# Pairing with a strand and covering a helix on a DUF2188 protein

The target was a DUF2188 domain-containing protein from Pseudomonas, and the binder a 94-residue minibinder. The site posed two chemical problems at once. On one side lay a target helix with small and nonpolar residues (I34, A38, A42) set among charged ones (K30, E31, E39). On the other lay a target strand, F57 to R66, whose backbone was open to pairing and whose side chains ranged from aromatic to charged.

The starting design met the helix with its own helix 1 and paired its strand 4, residues 80 to 88, with the target strand. Each candidate below carried one or more replacements on the baseline, the best design so far. All structures and outcomes here are computed, not measured: a structure-prediction model's view of the interface decided each predicted effect on binding.

Target sequence: MNTYRIERTSTGWAMFRARNTRPTIEAFTKEELITMAAELLAGKNASIRIKNTNGTFQELRLQTWREESPDREGQIQETRR

Starting binder sequence: GLSEFLKKILSKESDKKLEDLIKAGPKKKIEEYDLEVTDKDGKKSKYRVIEEFERKKDKKNRDELDIYFRDLDSKDKKKWGKITYIKYDKELNQ

Here is the predicted structure of the unmutated complex.
């Protein structure tokens, strides 16, 4: 699983691969950056740690999988309602 | 398709939705709905979405929103995706 962080910068927002100091992608707004991240990471497993301007943190995890049997779908909806 | 869906789900609307669930106070909530998105060419894609909100008891300052999705127009009915939002409410303050 690839790990990323998103932080505010002087010119907008940036996403960095975990330990890198150079951005992987940059955008003017958080929403634009997340859109670019979604396109880059589509179909992949990734974890993104987001540092908001007020100092709070969010984590966004992207996962994909392929269910080979119908019985596995039931475990997602087992406790529905 | 997928990029447009992810853009809509990952927008500030999702952040607001998580905040609203926290204010409403449920310990767990599950919703299911369909979401349609349109690409730049006008082509529409439709997704089945299952959202599960849970306030984690082992860490009373963590709320999770799990978003499961599947492309309804895809012939591959077995491919699922999952987005997990986790919000850490300041309680790491020390």
């Amino acid at each position: 699983m690839n790990t990323y962080r998103i932080e505010r910068t002087s010119t907008g927002w940036a996403m960095f691969r975990a330990r890198n100091t150079r951005p992987t992608i940059e955008a003017f707004t958080k929403e634009e950056l997340i859109t670019m991240a979604a396109e880059l990471l589509a179909g992949k497993n990734a974890s993104i740690r987001i540092k908001n301007t007020n100092g709070t943190f969010q984590e966004l995890r992207l996962q994909t999988w392929r269910e080979e049997s119908p019985d596995r779908e039931g475990q997602i909806q087992e406790t529905r309602r | 398709g997928l990029s447009e869906f992810l853009k809509k789900i990952l927008s500030k609307e999702s952040d607001k939705k998580l905040e609203d669930l926290i204010k409403a106070g449920p310990k767990k909530k599950i919703e299911e709905y369909d979401l349609e998105v349109t690409d730049k060419d006008g082509k529409k894609s439709k997704y089945r979405v299952i959202e599960e909100f849970e306030r984690k008891k082992d860490k009373k300052n963590r709320d999770e929103l799990d978003i499961y999705f599947r492309d309804l127009d895809s012939k591959d009915k077995k491919k699922w995706g999952k987005i997990t939002y986790i919000k850490y409410d300041k309680e790491l303050n020390q």

## 1. S3->L + L6->A + E52->Q

This candidate is predicted to be harmless, with no real change, and the baseline stayed. In helix 1, L3 gained packing against target E39, while A6 gave up L6's packing on target A38 and A42. Q52, in strand 2, made only marginal contact with P70 and I76. The gain and loss on the helix may have offset each other, though the pose also shifted and Y88 lost its backbone pairing with target F57.

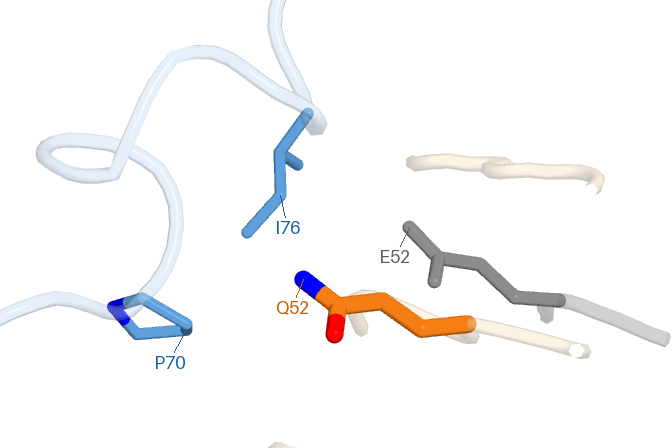
Binder E52->Q near target P70 and I76, with the old side chain gray, the new one orange and the target residues blue. Throughout, dashed lines are the polar contacts of just the one model drawn; only those that persist from model to model count as bonds in the text.

## 2. L2->I + S3->L + K7->Y + E31->T

Together these replacements are predicted to diminish binding, and the baseline was kept. L3 again packed on target E39, but I2 lost L2's contact with A42, and Y7 only grazed T35, where K7 had packed. Position 31 had no steady contact either way. The binder also shifted, costing L10 its packing on L60 and K12 its packing on E31. The loss probably reflects this thinner helix contact, but no single replacement can be blamed.

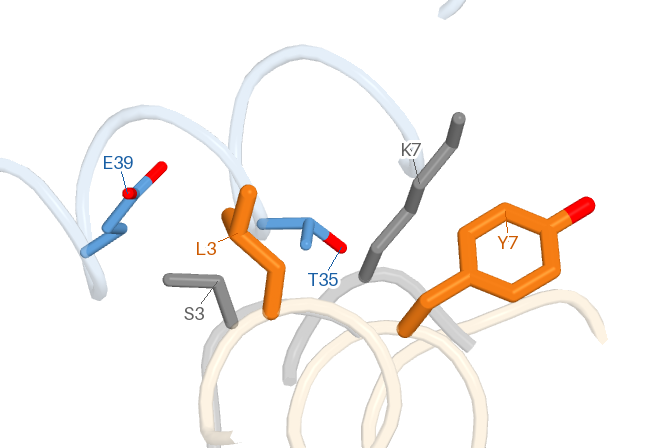
Binder K7->Y and S3->L near target T35 and E39.

## 3. L10->Y + K12->S + G81->S + I86->V

The set is predicted to be harmful, so nothing was carried forward. In the baseline, L10 packed on target I34 and L60, K12 on E31, and I86 on E59 while pairing with its backbone. G81 made slight contact with Q63, T64 and W65. The candidate's modelled pose was too uncertain to read new contacts from, so the cause stays open.

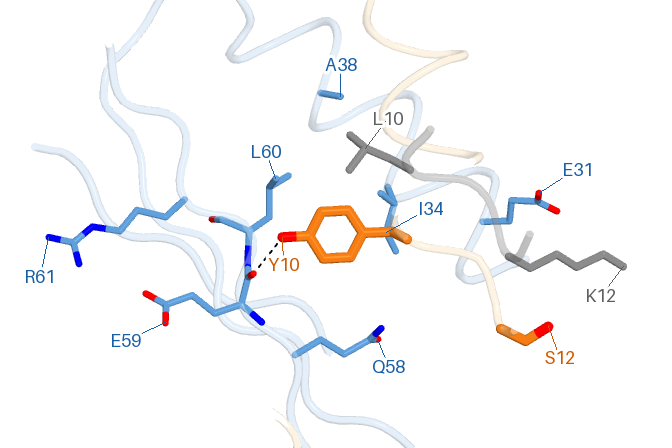
Binder L10->Y and K12->S near target E31, I34, A38, Q58, E59, L60 and R61.

## 4. K12->L + D15->G + K28->I + D76->F

This combination is predicted to destabilize the complex, and the baseline stood. D76, in a loop, had formed a salt bridge with target R66, which an uncharged phenylalanine cannot do. K12 had packed on E31, while D15 and K28 had lightly touched Q58 and T79. Loss of the charge pair may have contributed, but the new pose was unreliable and four replacements came together.

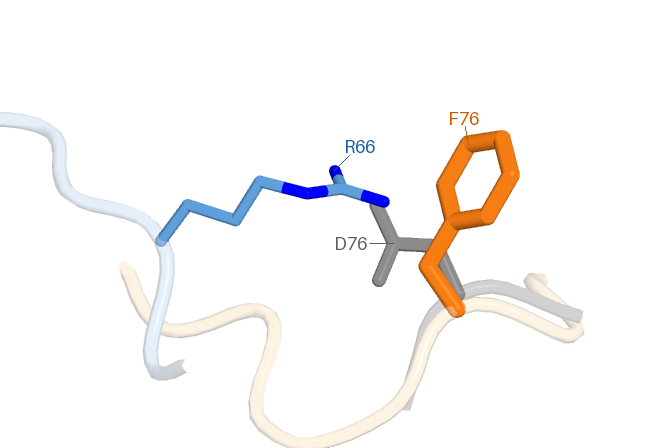
Binder D76->F near target R66, with the variant laid onto the earlier design's pose.

## 5. S11->V + K12->V + K87->H

The trio is predicted to boost binding, and it became the new baseline. V11, in helix 1, now packed on target E31, a contact K12 had held before V12 replaced it. H87, in strand 4, lightly touched T56, F57 and Q58, where K87 had brushed only F57. A shift in pose brought I50 and Y68 onto P70 and L2 onto W65, but cost the D76 salt bridge with R66 and the packing of L6 on A38 and W80 on W65. These mixed contacts do not clearly explain the gain.

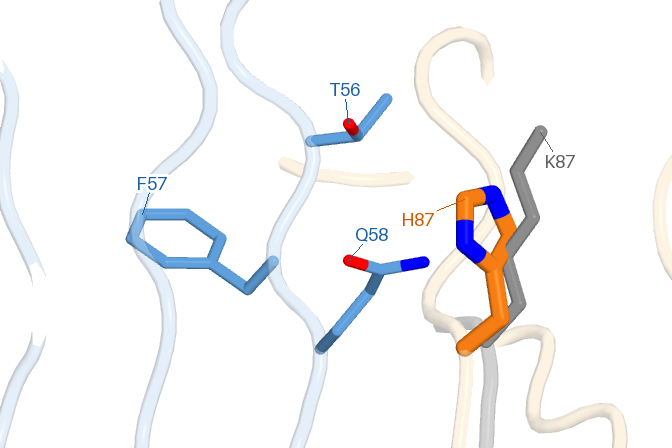
Binder K87->H near target T56, F57 and Q58.

## 6. E32->Y + R70->T + I83->R

This candidate is predicted to be strongly harmful, and the baseline was unchanged. I83, in strand 4, had packed on target L62; R83 made no steady contact. T70 lost R70's salt bridge with target E73, and Y32 lost a faint touch on R72. L6 and K7 found new packing on L60 and E31 after a shift, evidently without compensating. A charged side chain probably suited the nonpolar spot by L62 poorly, though the three effects were not separated.

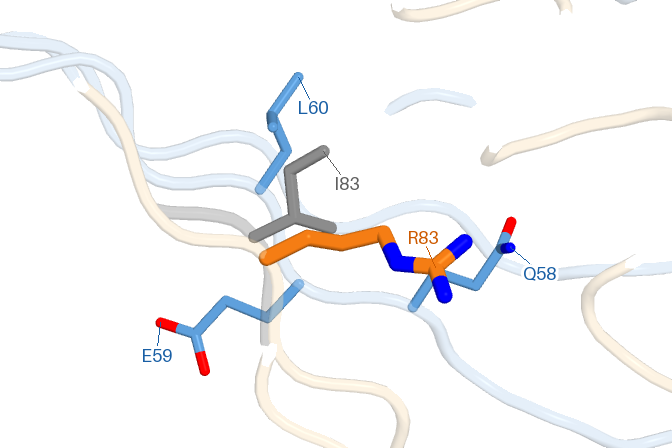
Binder I83->R near target Q58, E59 and L60, with the old binder laid onto the new pose.

## 7. E32->T + Y68->P + I86->V

Binding is predicted to be greatly diminished by this set, which was dropped. Y68, in strand 3, had packed on target P70, and I86 had packed on E59 while pairing with its backbone. E32 had barely reached R72. No trustworthy pose emerged for the candidate. Proline fits poorly within a strand, so P68 may have disturbed the binder's own fold, but the contacts cannot confirm it.

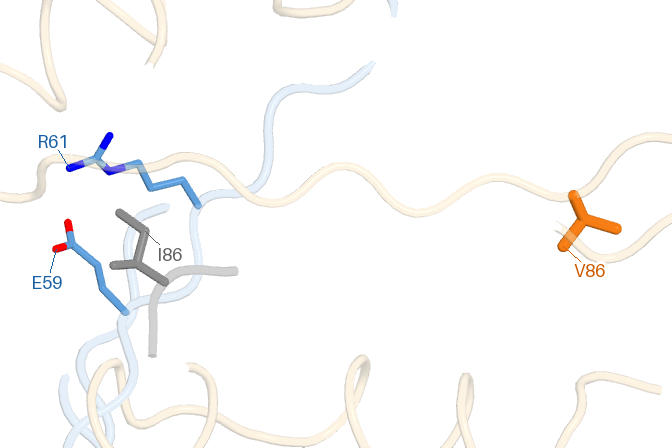
Binder I86->V near target E59 and R61, with the variant laid onto the earlier design's pose.

## 8. L72->I + K79->E + W80->F + T84->P

This group is predicted to destabilize the complex severely, and the baseline held. W80 had paired through its backbone with target W65 and R66 and packed on E68, S69, P70 and E73. K79 had packed on W65, T84 had paired with the backbone of R61, and L72 had no steady contact. Proline has no backbone N-H to offer, so P84 may have weakened the strand pairing. The new pose was too uncertain to show it.

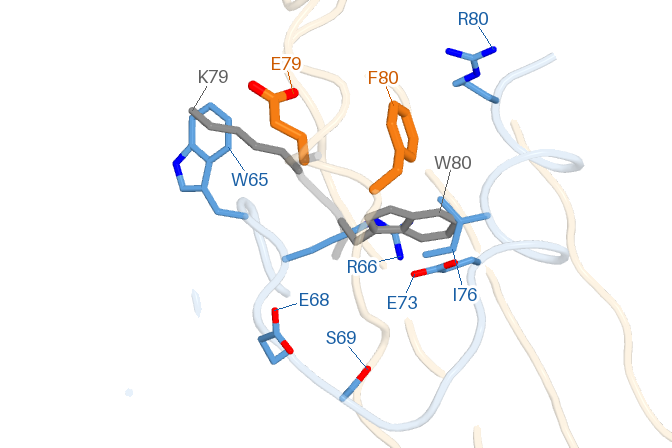
Binder W80->F and K79->E near target W65, R66, E68, S69, E73, I76 and R80.

## 9. K7->Y + D15->E + Y85->W

Together these replacements are predicted to be very helpful, and all three entered the baseline. Y7 traded K7's packing on T35 and E39, and its salt bridge with E39, for packing on target A42, G43 and L62 and a side-chain hydrogen bond to the backbone of Q63. W85 kept Y85's packing on L60 and added I34, I50 and Q58. E15 preserved the salt bridge with K30 and the hydrogen bond to Q58. The broader aromatic contact likely helped, although Y7 had not found this setting in candidate 2.

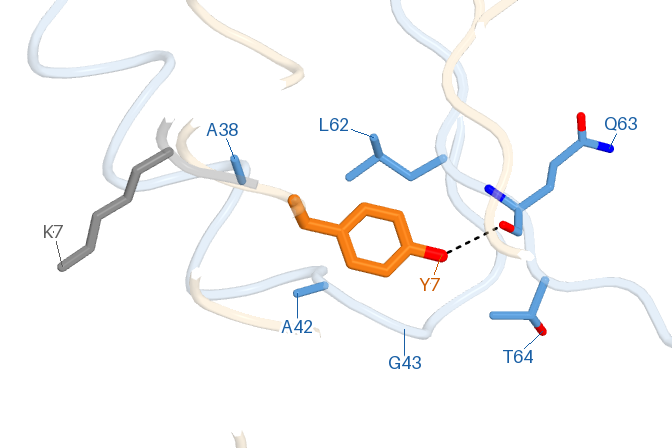
Binder K7->Y near target A38, A42, G43, L62, Q63 and T64, with the old binder laid onto the new pose.

## 10. V11->N + E15->D + K82->G

This candidate is predicted to be strongly harmful and was not adopted. N11 lost V11's packing on target A38 and L60, gaining packing on E31 and a hydrogen bond to T35. D15 kept its bond to Q58 but lost the salt bridge with K30, perhaps because its side chain is shorter. G82 kept its backbone pairing with Q63 but lost the side-chain packing there. Y7 also slipped off A42 and G43, so the damage cannot be assigned to one position.

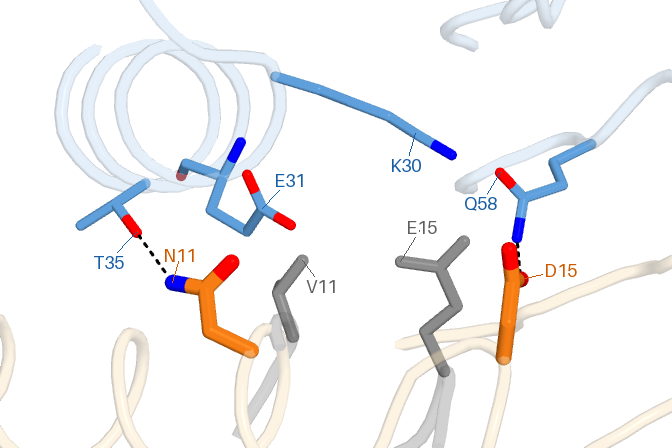
Binder V11->N and E15->D near target K30, E31, T35 and Q58, with the old binder laid onto the new pose.

## 11. E15->R + E32->Q + E52->I + I86->V

The four replacements are predicted to diminish binding greatly, and the baseline remained. R15 lost both the salt bridge with target K30 and the hydrogen bond to Q58. V86 kept I86's packing on E59 and its backbone pairing, while positions 32 and 52 made no steady contact before or after. Putting a positive charge near K30 is a plausible reason for the loss, though the pose shifted and Y7 again left A42 and G43.

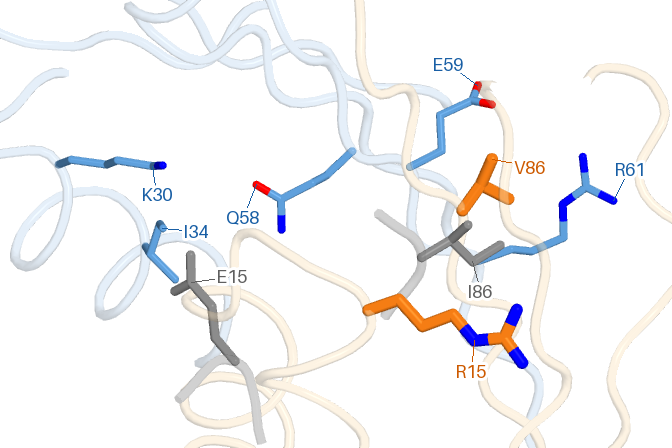
Binder I86->V and E15->R near target K30, I34, Q58, E59 and R61.

## 12. S3->L + P26->E + S74->A + L92->P

This set is predicted to be helpful, and it became the baseline. L3 now packed on target A42 and G43, where S3 had made no steady contact, and P92 packed on F57, where L92 had only brushed R49. E26 and A74 lay away from the target. E4 exchanged A42 for E39. Added nonpolar contact at both ends of the binder may explain the gain, but the two ends were not tested apart.

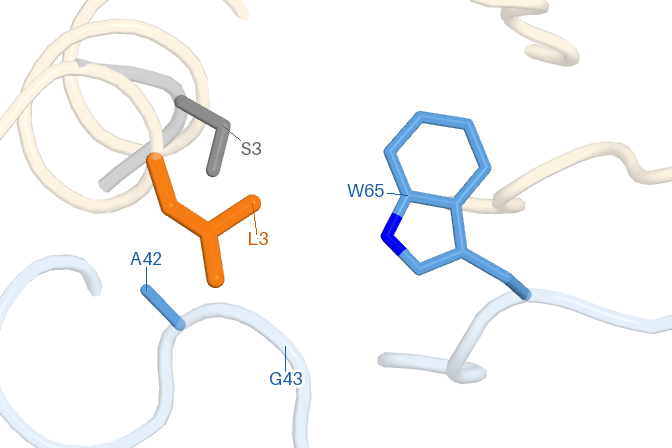
Binder S3->L near target A42, G43 and W65.

## 13. K82->R + I86->Y + N93->D

The candidate is predicted to be harmless, and the baseline did not move. R82 kept both the packing on target Q63 and the backbone pairing, as Y86 did with E59. D93 lost only N93's faint touch on R49. The unchanged contacts fit the unchanged outcome; at position 82, arginine also kept the positive charge.

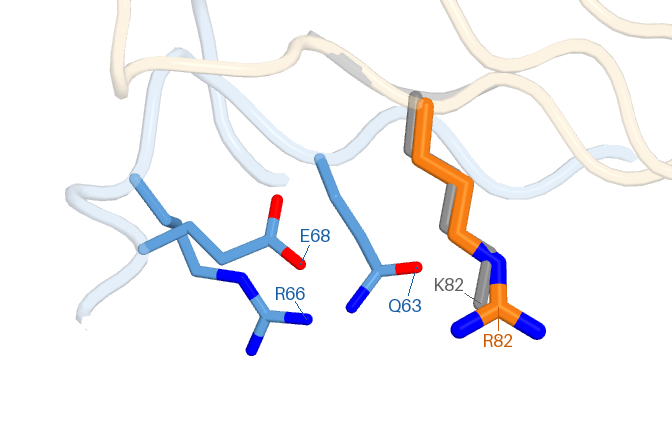
Binder K82->R near target Q63, R66 and E68.

## 14. L2->I + E31->T + F53->Y + D71->N

No meaningful effect is predicted for this combination, and the baseline was retained. Positions 2 and 53 had no steady target contact before or after. T31 lightly touched I76 and E78, where E31 had touched E78 alone, and N71 kept a faint contact with W65. Y33 gained packing on R80. With so little riding on these positions, a neutral result is unsurprising.

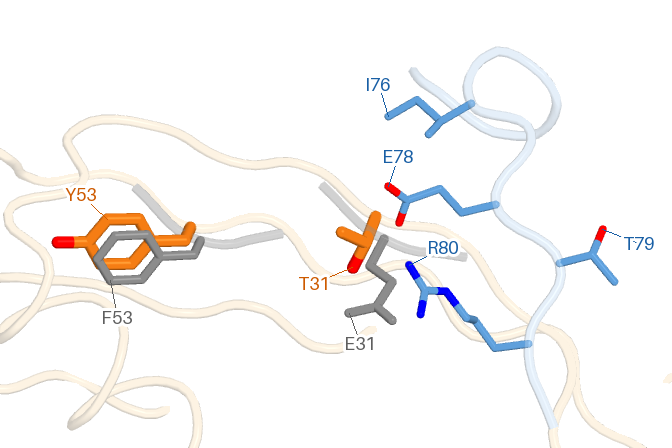
Binder E31->T and F53->Y near target I76, E78, T79 and R80.

## 15. E4->L + K8->R + E91->R

These replacements are predicted to be harmless as a group, and the baseline was left as it was. R8 kept K8's salt bridge with target E39 and its packing on T35 and E39, as expected from the shared positive charge. L4 still packed on E39. R91 lost E91's packing on F57, and P92 lost its own contact there, while K90 gained packing on T56.

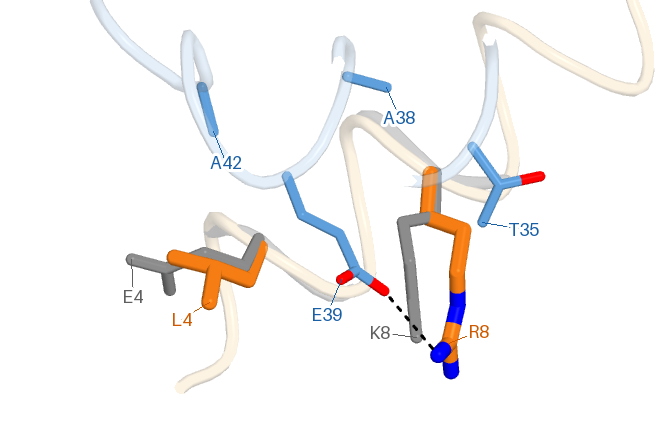
Binder K8->R and E4->L near target T35, A38, E39 and A42.

## 16. K29->Y + I50->M + K79->R

This candidate is predicted to leave binding about the same, so the baseline carried on. R79 kept K79's packing on target W65 and R66, M50 added I76 to I50's contact with P70, and Y29 touched nothing steadily. L3 also reached W65. The extra contacts brought no clear predicted benefit.

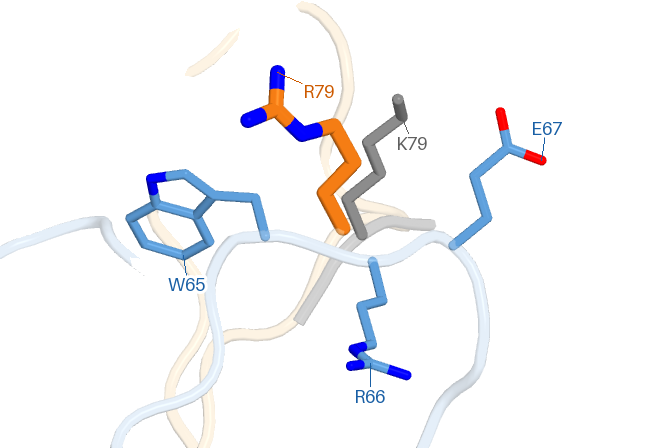
Binder K79->R near target W65, R66 and E67.

## 17. R48->H + D71->N + G81->Y + E91->D

The set is predicted to stabilize the complex, and it was adopted as the baseline. Y81, in strand 4, packed on target G43 and T64, where G81 had made only light contact. D91 kept E91's packing on F57, N71 lost a faint touch on W65, and H48 had no steady contact. Y7 added A38 and formed a side-chain hydrogen bond to the backbone of G43, while L3 lost A42. The larger aromatic at 81 may have helped, but it was not tested alone.

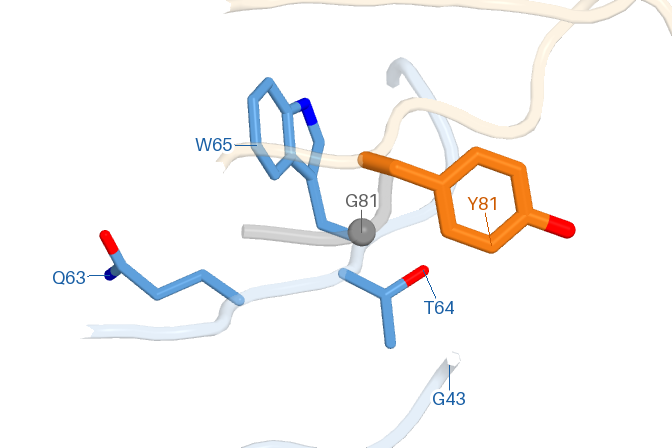
Binder G81->Y near target G43, Q63, T64 and W65.

## The final design

The best design was the baseline left by candidate 17, predicted to bind far better than the start, with a confidently modelled interface.

Final binder sequence: GLLEFLYKILVVESEKKLEDLIKAGEKKKIEEYDLEVTDKDGKKSKYHVIEEFERKKDKKNRDELDIYFRNLDAKDKKKWYKITWIHYDKDPNQ

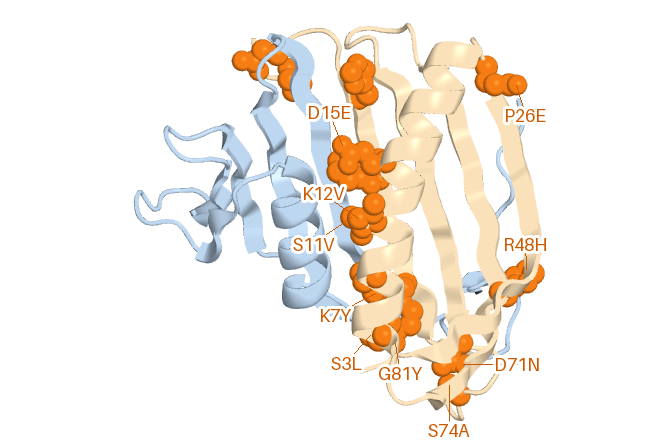
The whole final complex, target pale blue and binder pale orange, with side chains that differ from the start as orange spheres.

## What this target wants from a binder

The predictions favor a binder that covers the target helix while pairing a strand with F57 to E67. In helix 1, Y7 reached A38, A42, G43 and L62, but its first appearance in a losing set shows that it depends on its surroundings. A nonpolar side chain suited position 11, and V12 was accepted in place of lysine. Glutamate at 15 matched K30 and Q58; both sets that replaced it with aspartate or arginine fared far worse, though other changes accompanied them. A positive charge at 8 answered E39, and either lysine or arginine served.

In strand 4, the favored pattern was backbone pairing with broad side chains where there was room: W85 over I34, I50, Q58 and L60, and Y81 by G43 and T64. Position 83 called for a nonpolar side chain against L62. Position 82 accepted lysine or arginine, and 86 accepted isoleucine or tyrosine, while valine there appeared only in losing mixtures and remains unresolved. Near F57, P92 offered useful packing, though position 91 tolerated several side chains.

The predictions advise caution with proline in the binder's strands, arginine at 83 or 15, and the loss of side-chain bulk at 82. Each of these came in a mixed set, so they are warnings rather than isolated effects.